Mutating a minibinder against an actinomycete lipocalin-like protein

The target was a lipocalin-like domain-containing protein from Actinomycetes.

Target sequence: MRTADTAPHVRTAAGTLALAAALVLAGCSTPPPAPGTAPSAEATPSGSASATGTAPLSALTGAWEMTRLEVGTAGALASVPYSGQVVFTDAGTMSVQARNPDAAAPDGPYTVGGYEAFHGTVAPVDDDSLAVEVDSALAPALVGRTLARDFAVTGDTLVLTPTDPSEGFRATYQRQG

Starting binder: NSSSSSGSSGEREERKESAKIFEKSLAIMEEELKKIKDPEELEAMQGYYDYIFKWYEYLLANL

Co-folded model of the target and the binder:
């Protein structure tokens, strides 16, 4: 009885989602990072004083080509065929673009029609983490959001991961010459 | 049918592996969804779950 065809088809989120009263986000799918950090907003100094040269972020300065994007959740990430670029500047800004060439693939939290494009202001958080306040984005719901990231630079390789577990990705980049 | 990637057996194997990984991701998130009380956190995780579920369905439809 449950031997054939009882696989994932049975477990659609439908059973749980009848509570449409929850949100309008069902249409757009991915909310921004970690609403759970809402309380920490007061712990974070009032944002955007980041133009002051932050030595920890200087290793990020430059242009980086995406070589790999993985999505899922911690402990279970799989590659998806995106390509793109992220640029960090000495002025404490960043911009990113990424595209999935498969037009039939689903959009994620940052994409419209398979394309991600946004820029914002970058501030250090810890020695190996940063926050981006999004100034402008292709996906309008991102504008004004704060996206928190851990970063690791090893030679010419940059890895970005979200600090919020409800975002599940790992983006790997190679420095461009 | 096959986009730009060649090597049909390697690509099919990778899609099967990715589908198993996404199945695991979905199972993990289903357990987390049961524990979340805050409506905003629930909505965020639900939205992300739906995104990964669409990837899972997409891969299964293209095996």
């Amino acid at each position: 009885m449950r031997t054939a065809d009882t696989a994932p088809h049975v477990r659609t989120a439908a059973g749980t989602l009848a509570l449409a009263a929850a949100l309008v986000l069902a249409g757009c799918s991915t909310p921004p990072p970690a609403p759970g950090t809402a309380p920490s907003a007061e712990a974070t100094p009032s944002g955007s004083a980041s133009a002051t040269g932050t030595a920890p972020l200087s290793a990020l300065t430059g242009a980086w080509e995406m070589t790999r994007l993985e999505v899922g959740t911690a402990g279970a990430l799989a590659s998806v065929p995106y390509s793109g670029q992220v640029v960090f500047t000495d002025a404490g800004t960043m911009s990113v673009q990424a595209r999935n060439p498969d037009a039939a693939a689903p959009d994620g939290p940052y994409t419209v029609g398979g394309y991600e494009a946004f820029h914002g202001t970058v501030a250090p958080v810890d020695d190996d983490s940063l926050a981006v306040e999004v100034d402008s984005a292709l996906a309008p719901a991102l504008v004004g959001r704060t996206l928190a990231r851990d970063f690791a630079v090893t030679g010419d390789t940059l890895v970005l991961t979200p600090t919020d577990p409800s975002e599940g990705f790992r983006a790997t980049y190679q420095r461009q010459g | 049918n096959s986009s730009s990637s060649s090597g049909s057996s390697g690509e099919r194997e990778e899609r099967k592996e990715s589908a198993k990984i996404f199945e695991k991701s979905l199972a993990i998130m289903e357990e987390e969804l049961k524990k979340i009380k805050d409506p905003e956190e629930l909505e965020a995780m639900q939205g992300y779950y739906d995104y990964i579920f669409k990837w899972y369905e997409y891969l299964l439809a293209n095996l």

All structures and effects on binding described here came from computation, and none was measured in an experiment.

Round 1. The A44M, Y58W variant looked like a worse binder than the starting baseline in the prediction. On the binder's second helix, Y58 had hydrogen-bonded to target D102 and lain against A104, A105 and P106. Tryptophan kept much of the packing but lost that bond as the binder shifted, and M44 found no steady partner. The missing hydroxyl was a plausible cause.

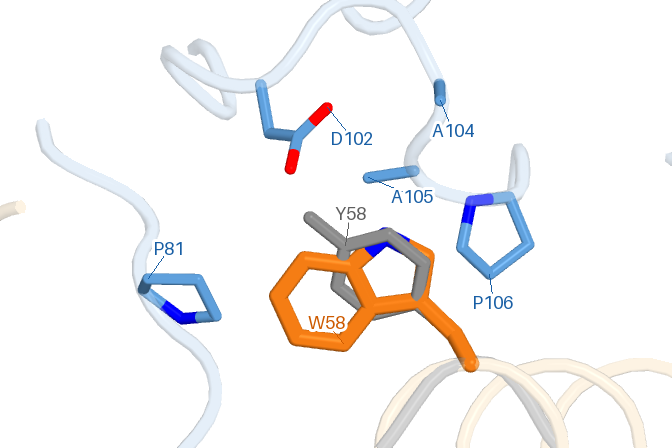
Y58W near target D102, A104, A105 and P106, with the old side chain gray, the new one orange and target residues blue. Only one of the repeated predictions is pictured each time, with dashes for its possible hydrogen bonds; only those that persist from model to model count as bonds in the text.

Round 2. E14R with W55Y likely favored complex formation, and both entered the baseline. On the second helix, Y55 preserved tryptophan's packing on target V80, A105 and P106, and its hydroxyl reached N100. Position 14, on the first helix, made no steady contact before or after. The pose also shifted, bringing binder M29 onto target T73, so neither mutation could take sole credit.

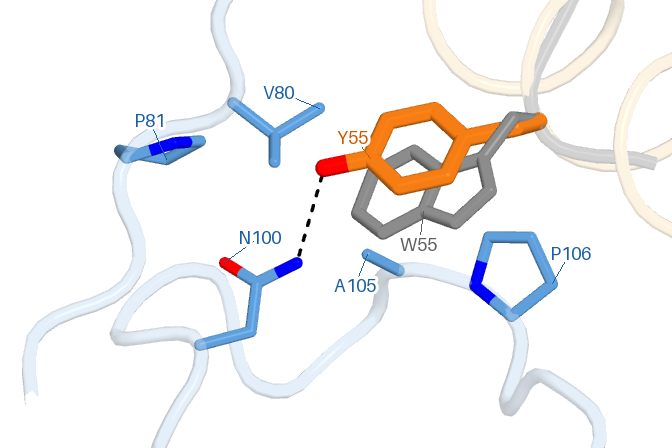
W55Y beside target V80, N100, A105 and P106.

Round 3. Introduced together, F22L and Y48Q were a predicted improvement for binding and were carried forward. Binder L22 kept target A78 but let go of V71, which binder Y51 picked up. Q48 retained tyrosine's hydrogen bonds to the target backbone at G72 and G168 with less packing, suggesting that a slim polar group sufficed between these loops. The bond from binder Y55 to target N100 disappeared, so it was apparently dispensable.

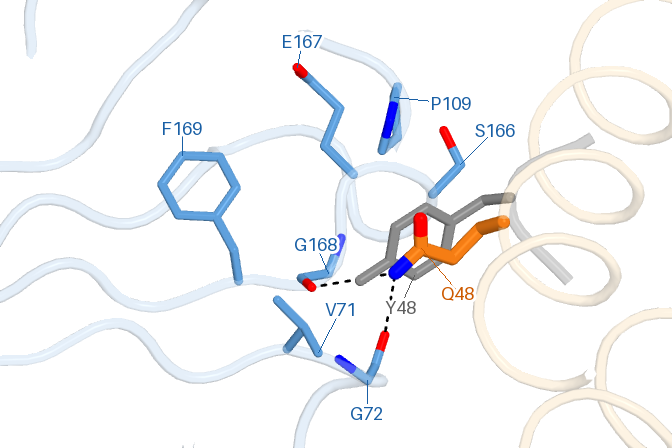
Y48Q among target G72, S166, E167 and G168.

Round 4. It seemed that S25I with I52Y left predicted affinity far lower, and no reliable binding mode emerged. In the baseline, binder S25 had sat against target G72 and bonded to the backbone of T73 and A76, while binder I52 packed on V71 and G72. Both mutations added bulk against the same loop, so crowding was a reasonable guess.

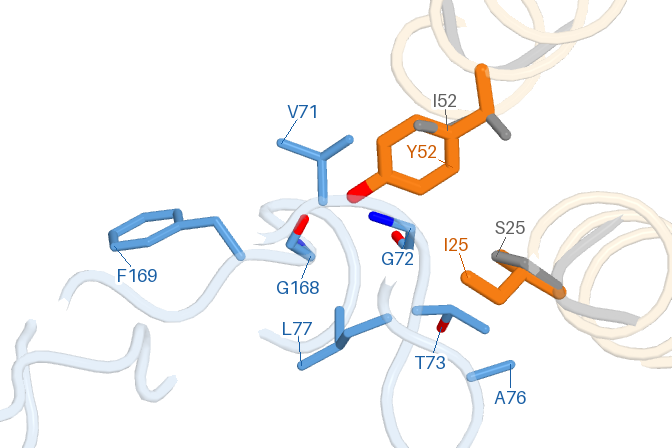
S25I and I52Y, laid onto the earlier pose, near target V71, G72, T73 and A76.

Round 5. The K24I, I28Q variant was modelled as a worse binder than the baseline. On the first helix, I24 still touched target A76, and Q28 added a hydrogen bond to T73. But the binder moved, its Q48 and I52 lost their hold on target G72, and its E41 approached the like-charged target D164. Those changes may have outweighed the new bond.

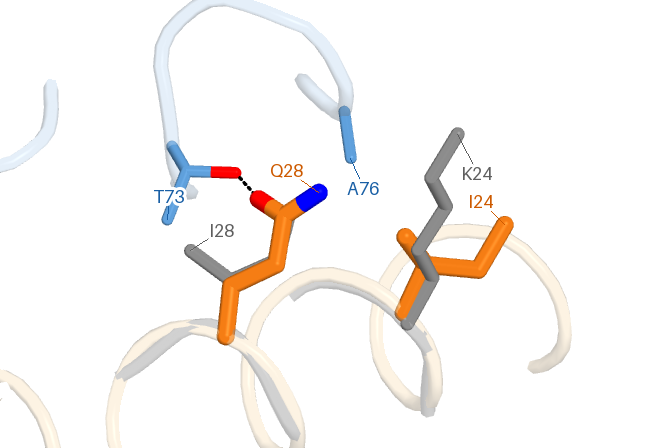
I28Q and K24I beside target T73 and A76.

Round 6. I28L with K54Y likely left complex formation unaffected, and the baseline stood. Binder L28 stayed on target T73 and also reached G75, while Y54 lay on target P106 as lysine had. Both replacements offered a similar nonpolar surface to the same partners.

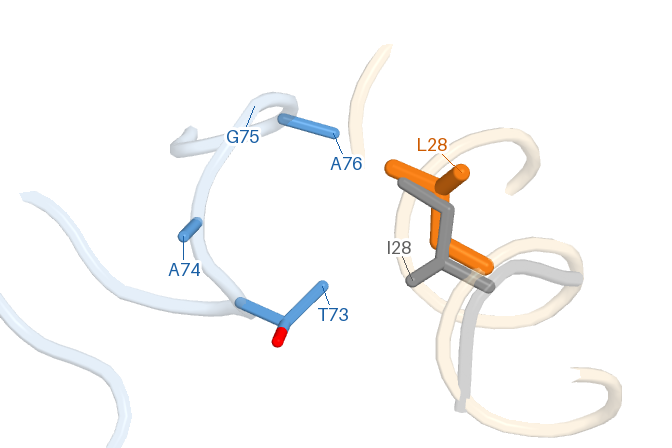
I28L near target T73 and G75.

Round 7. G7I and S25A together were a computed improvement for binding and became part of the baseline. Position 7, in the binder's N-terminal loop, had no steady target contact either way. A25 gave up serine's backbone hydrogen bonds but stayed against target G72, suggesting that small size mattered more than polarity there. Binder R15 also gained a salt bridge to target D102, another possible source of the gain.

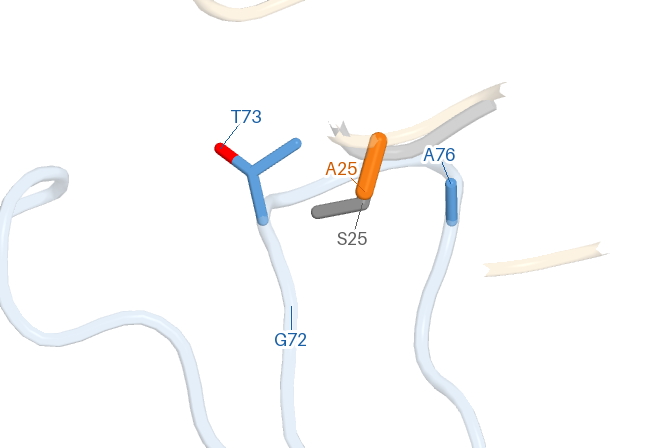
S25A facing target G72, T73 and A76.

Round 8. Y49W with F53P appeared to leave modelled affinity lower. Neither second-helix position had made steady contact, and W49 now reached target G72, T73 and S166. However, the pose shifted and binder Q48 lost its bonds to the target backbone. The indole may have displaced it, or the proline, which lacks a backbone NH, may have distorted the helix.

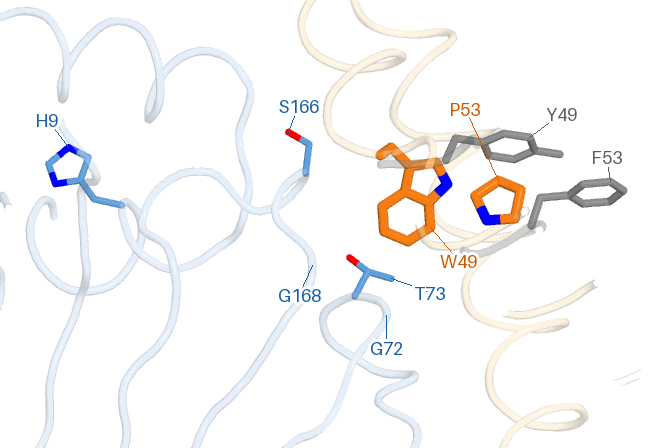
Y49W and F53P, with target G72, T73, S166 and G168.

Round 9. The I28L, Y58K variant looked like a far worse binder in the prediction, with no dependable placement on the target. I28L had been tolerated in round 6, which cast suspicion on Y58K. Lysine could in principle pair with target D102, but it lacked the flat ring that had covered A104, A105 and P106.

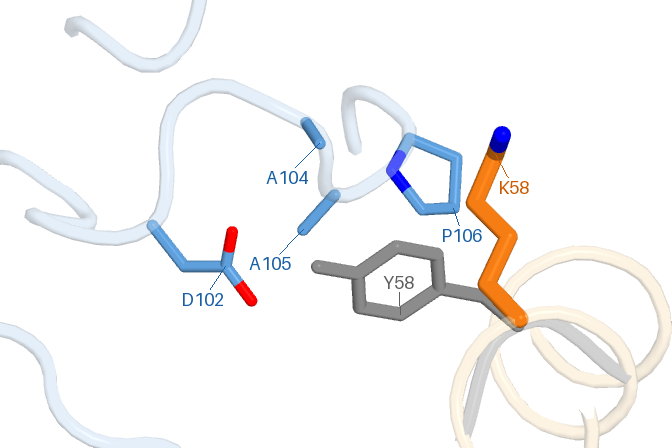
Y58K, laid onto the earlier pose, near target D102, A104, A105 and P106.

Round 10. L22H with E23Q was predicted to strongly disfavor complex formation. Binder H22 still touched target A78, and position 23 remained out of contact. The pose shifted, breaking the R15 salt bridge to target D102, the S18 bond to target S79 and the A25 contact with target G72. A polar ring may have suited the nonpolar A78 poorly, as leucine and phenylalanine had both been accepted there.

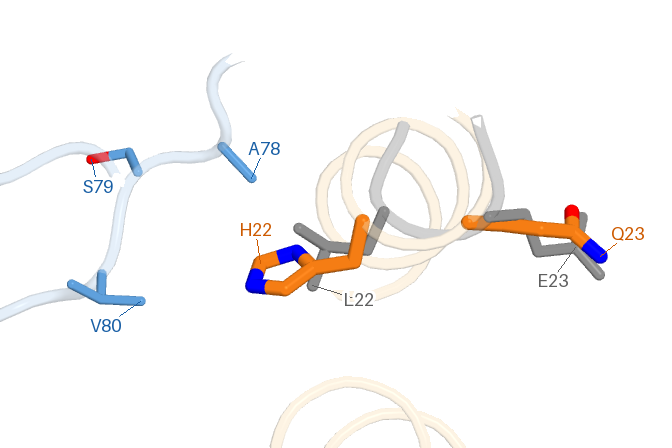
L22H and E23Q, with target A78, S79 and V80.

Round 11. M45T and K54M were a neutral change for predicted binding and were not kept. The shorter binder T45 only grazed target S166, while M54 took over lysine's packing on target P106. Despite a shift in pose, neither a long side chain at 45 nor a charge at 54 seemed essential.

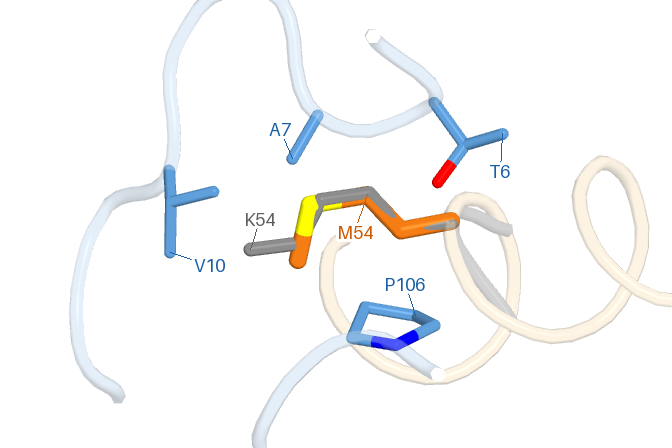
K54M beside target P106.

Round 12. It seemed that I21T with A25S left computed affinity far lower. Binder T21 kept isoleucine's partners, target A76, L77 and A78, and S25 traded G72 for A76 and a backbone bond to T73. The contacts alone did not explain so large a drop. Since earlier baselines had carried S25, I suspected the loss of hydrophobic surface at 21.

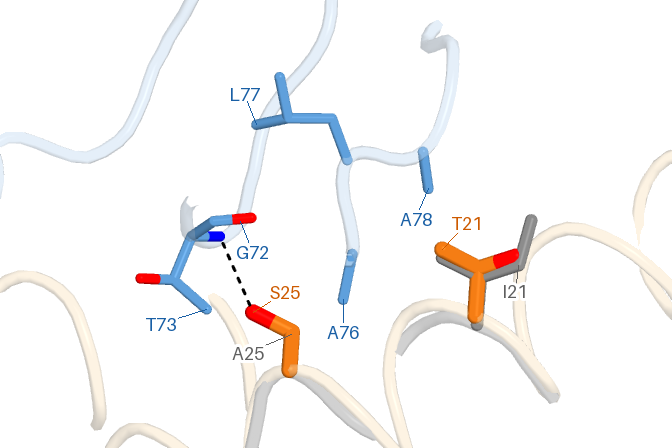
I21T and A25S along target G72, T73, A76, L77 and A78.

Round 13. The I21H, Q48V variant was modelled as a far worse binder than the baseline. Binder H21 held only target A78, losing A76 and L77. V48, with no polar side-chain atoms, gave up the bonds to target G72 and G168 and rested on E167 in a shifted pose. Either loss could have been costly.

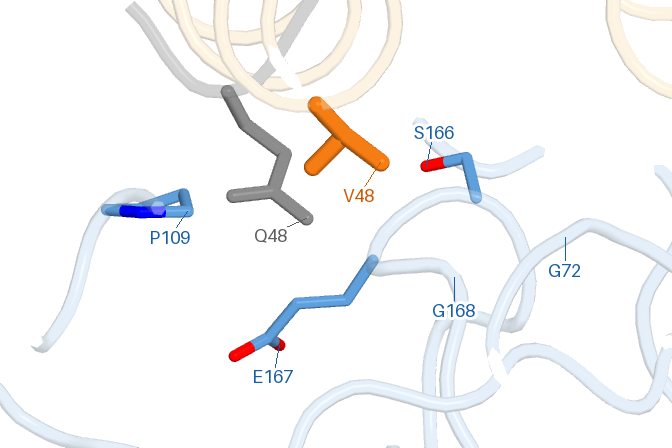
Q48V among target G72, S166, E167 and G168.

Round 14. E23K with Q48H likely made no real difference to complex formation, so the baseline was retained. Binder position 23 still had no steady partner. H48 kept the hydrogen bond to target G72 and packed on S166 and G168. Histidine could apparently stand in for glutamine because, unlike valine, it could still engage the backbone.

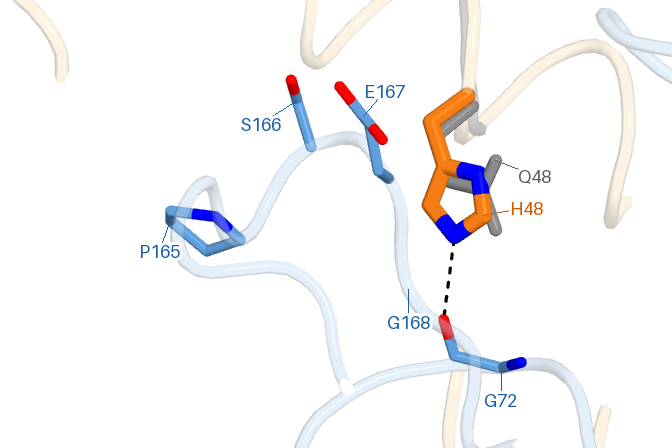
Q48H near target G72, S166 and G168.

Round 15. Y55W and Y58I together were a large predicted setback for binding. Binder W55 spread beyond target V80 and P106 to V71, P81 and N100, but I58 lost D102 and A104, and the pose moved. Tryptophan at 55 had been workable in the starting design, so losing Y58 was the likelier problem.

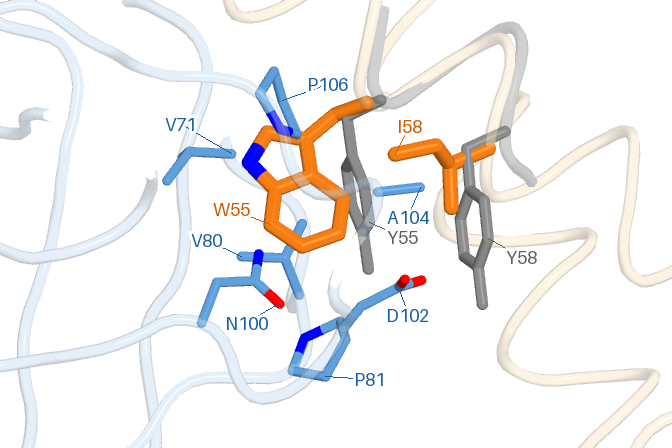
Y55W and Y58I, with target V71, V80, P81, N100, D102, A104 and P106.

Round 16. I28W with Y55Q appeared to leave predicted affinity lower. Binder W28 still reached only target T73, while Q55 kept V80 but lost P106. The binder shifted, and its R15 and S18 let go of target D102 and S79. An aromatic ring at 55 may have been needed to span the valine and proline.

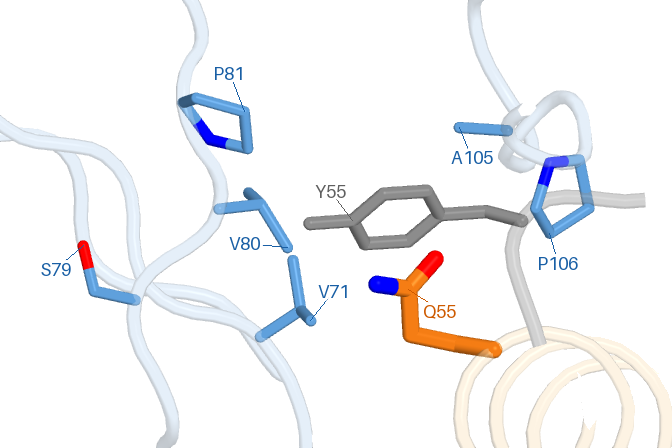
Y55Q near target V80 and P106.

Round 17. The M45Y, Y51N variant looked like a worse binder in the model. Binder Y45 lay on target S166 as methionine had. Y51 had covered target D107, G108 and P109, whereas the short asparagine scarcely reached P109, and binder Q48 lost its bond to target G168 as the pose moved. Losing the ring's broad packing was the simplest explanation.

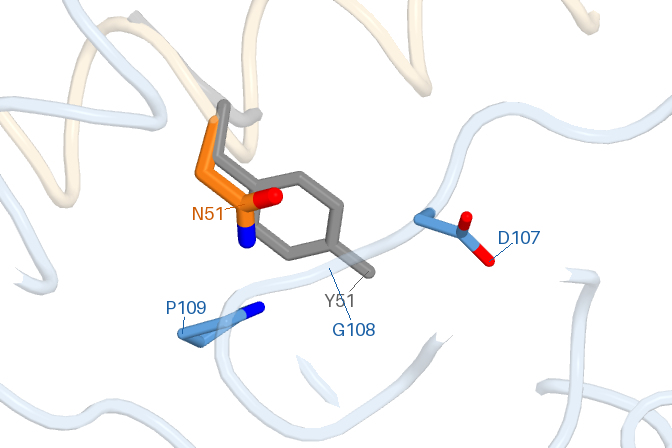
Y51N facing target D107, G108 and P109.

Round 18. E11R with M29Q likely disfavored complex formation. On the first helix, R11 lost glutamate's marginal contact with target P81, and Q29 stayed on T73. These small differences left the result largely unexplained, although glutamine may have packed less favorably than methionine.

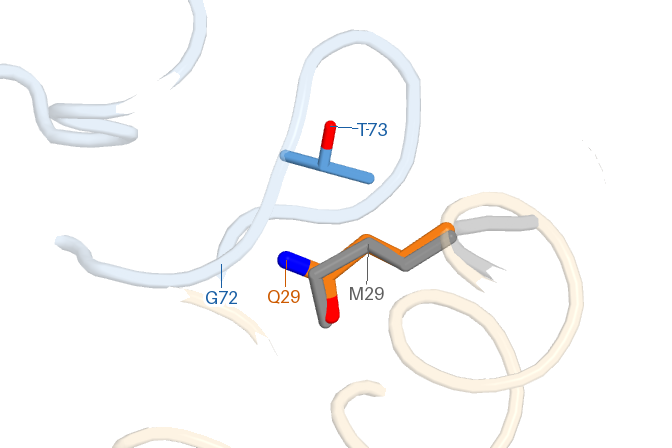
M29Q beside target G72 and T73.

Round 19. S18A and E32R were a neutral change for computed binding and were not adopted. Binder A18 lost serine's hydrogen bond to the target S79 backbone, while R32 formed new ones to target T73 and the A74 backbone. The effects may have cancelled, or both may have been small.

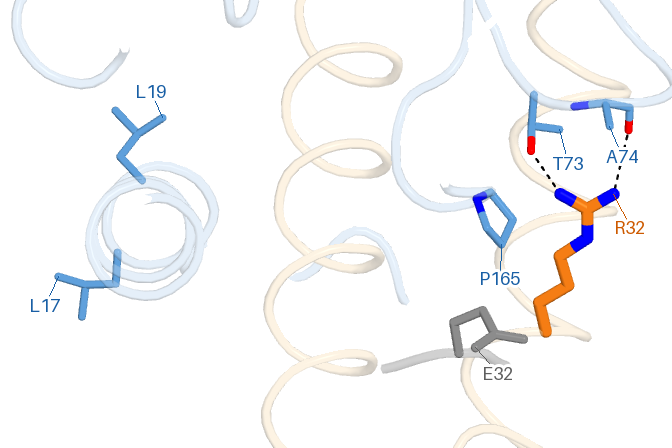
E32R near target T73 and A74.

The best design was the round 7 baseline, carrying G7I, E14R, F22L, S25A, Y48Q and W55Y. It was predicted to bind far better than the start, with a confidently modelled interface in which binder R14 also packed on target P81 and bonded to the S79 backbone.

Final binder: NSSSSSISSGERERRKESAKILEKALAIMEEELKKIKDPEELEAMQGQYDYIFKYYEYLLANL

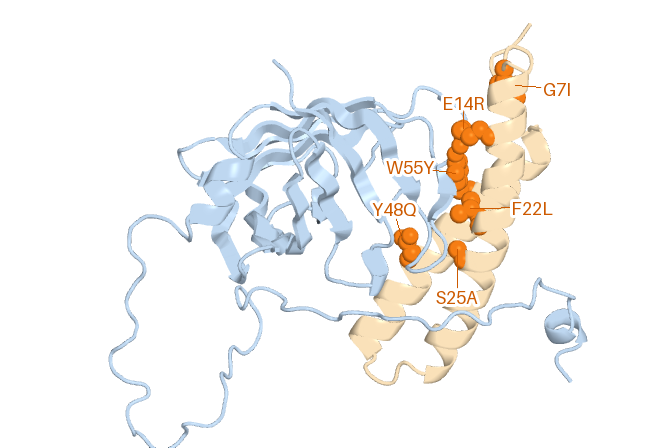
The whole final complex, with the target pale blue, the binder pale orange and side chains that differ from the start as orange spheres.

Because mutations came in pairs, the preferences of single positions remained inferences. On the binder's first helix, the predictions favored hydrophobic residues at 21 and 22 against target A76 to A78, a small residue at 25 against G72, and aliphatic side chains at 28 and 29 on T73. Binder R14, R15 and S18 supplied polar contacts to target S79 and D102.

On the second helix, they favored a hydrogen-bonding residue at 48, glutamine or histidine, for the target backbone around G72 and G168, with isoleucine at 52 on V71 and G72. Tyrosines at 51, 55 and 58 covered target V80 and the loop from D102 to P109, and every variant that replaced Y58 fared worse. Binder positions 45 and 54 were more forgiving. The changes to avoid, by these predictions, were added bulk at 25 and 52, polar residues at 21 and 22, loss of the aromatic rings and proline within the helix. Extra contacts did not make up for disturbing the existing ones.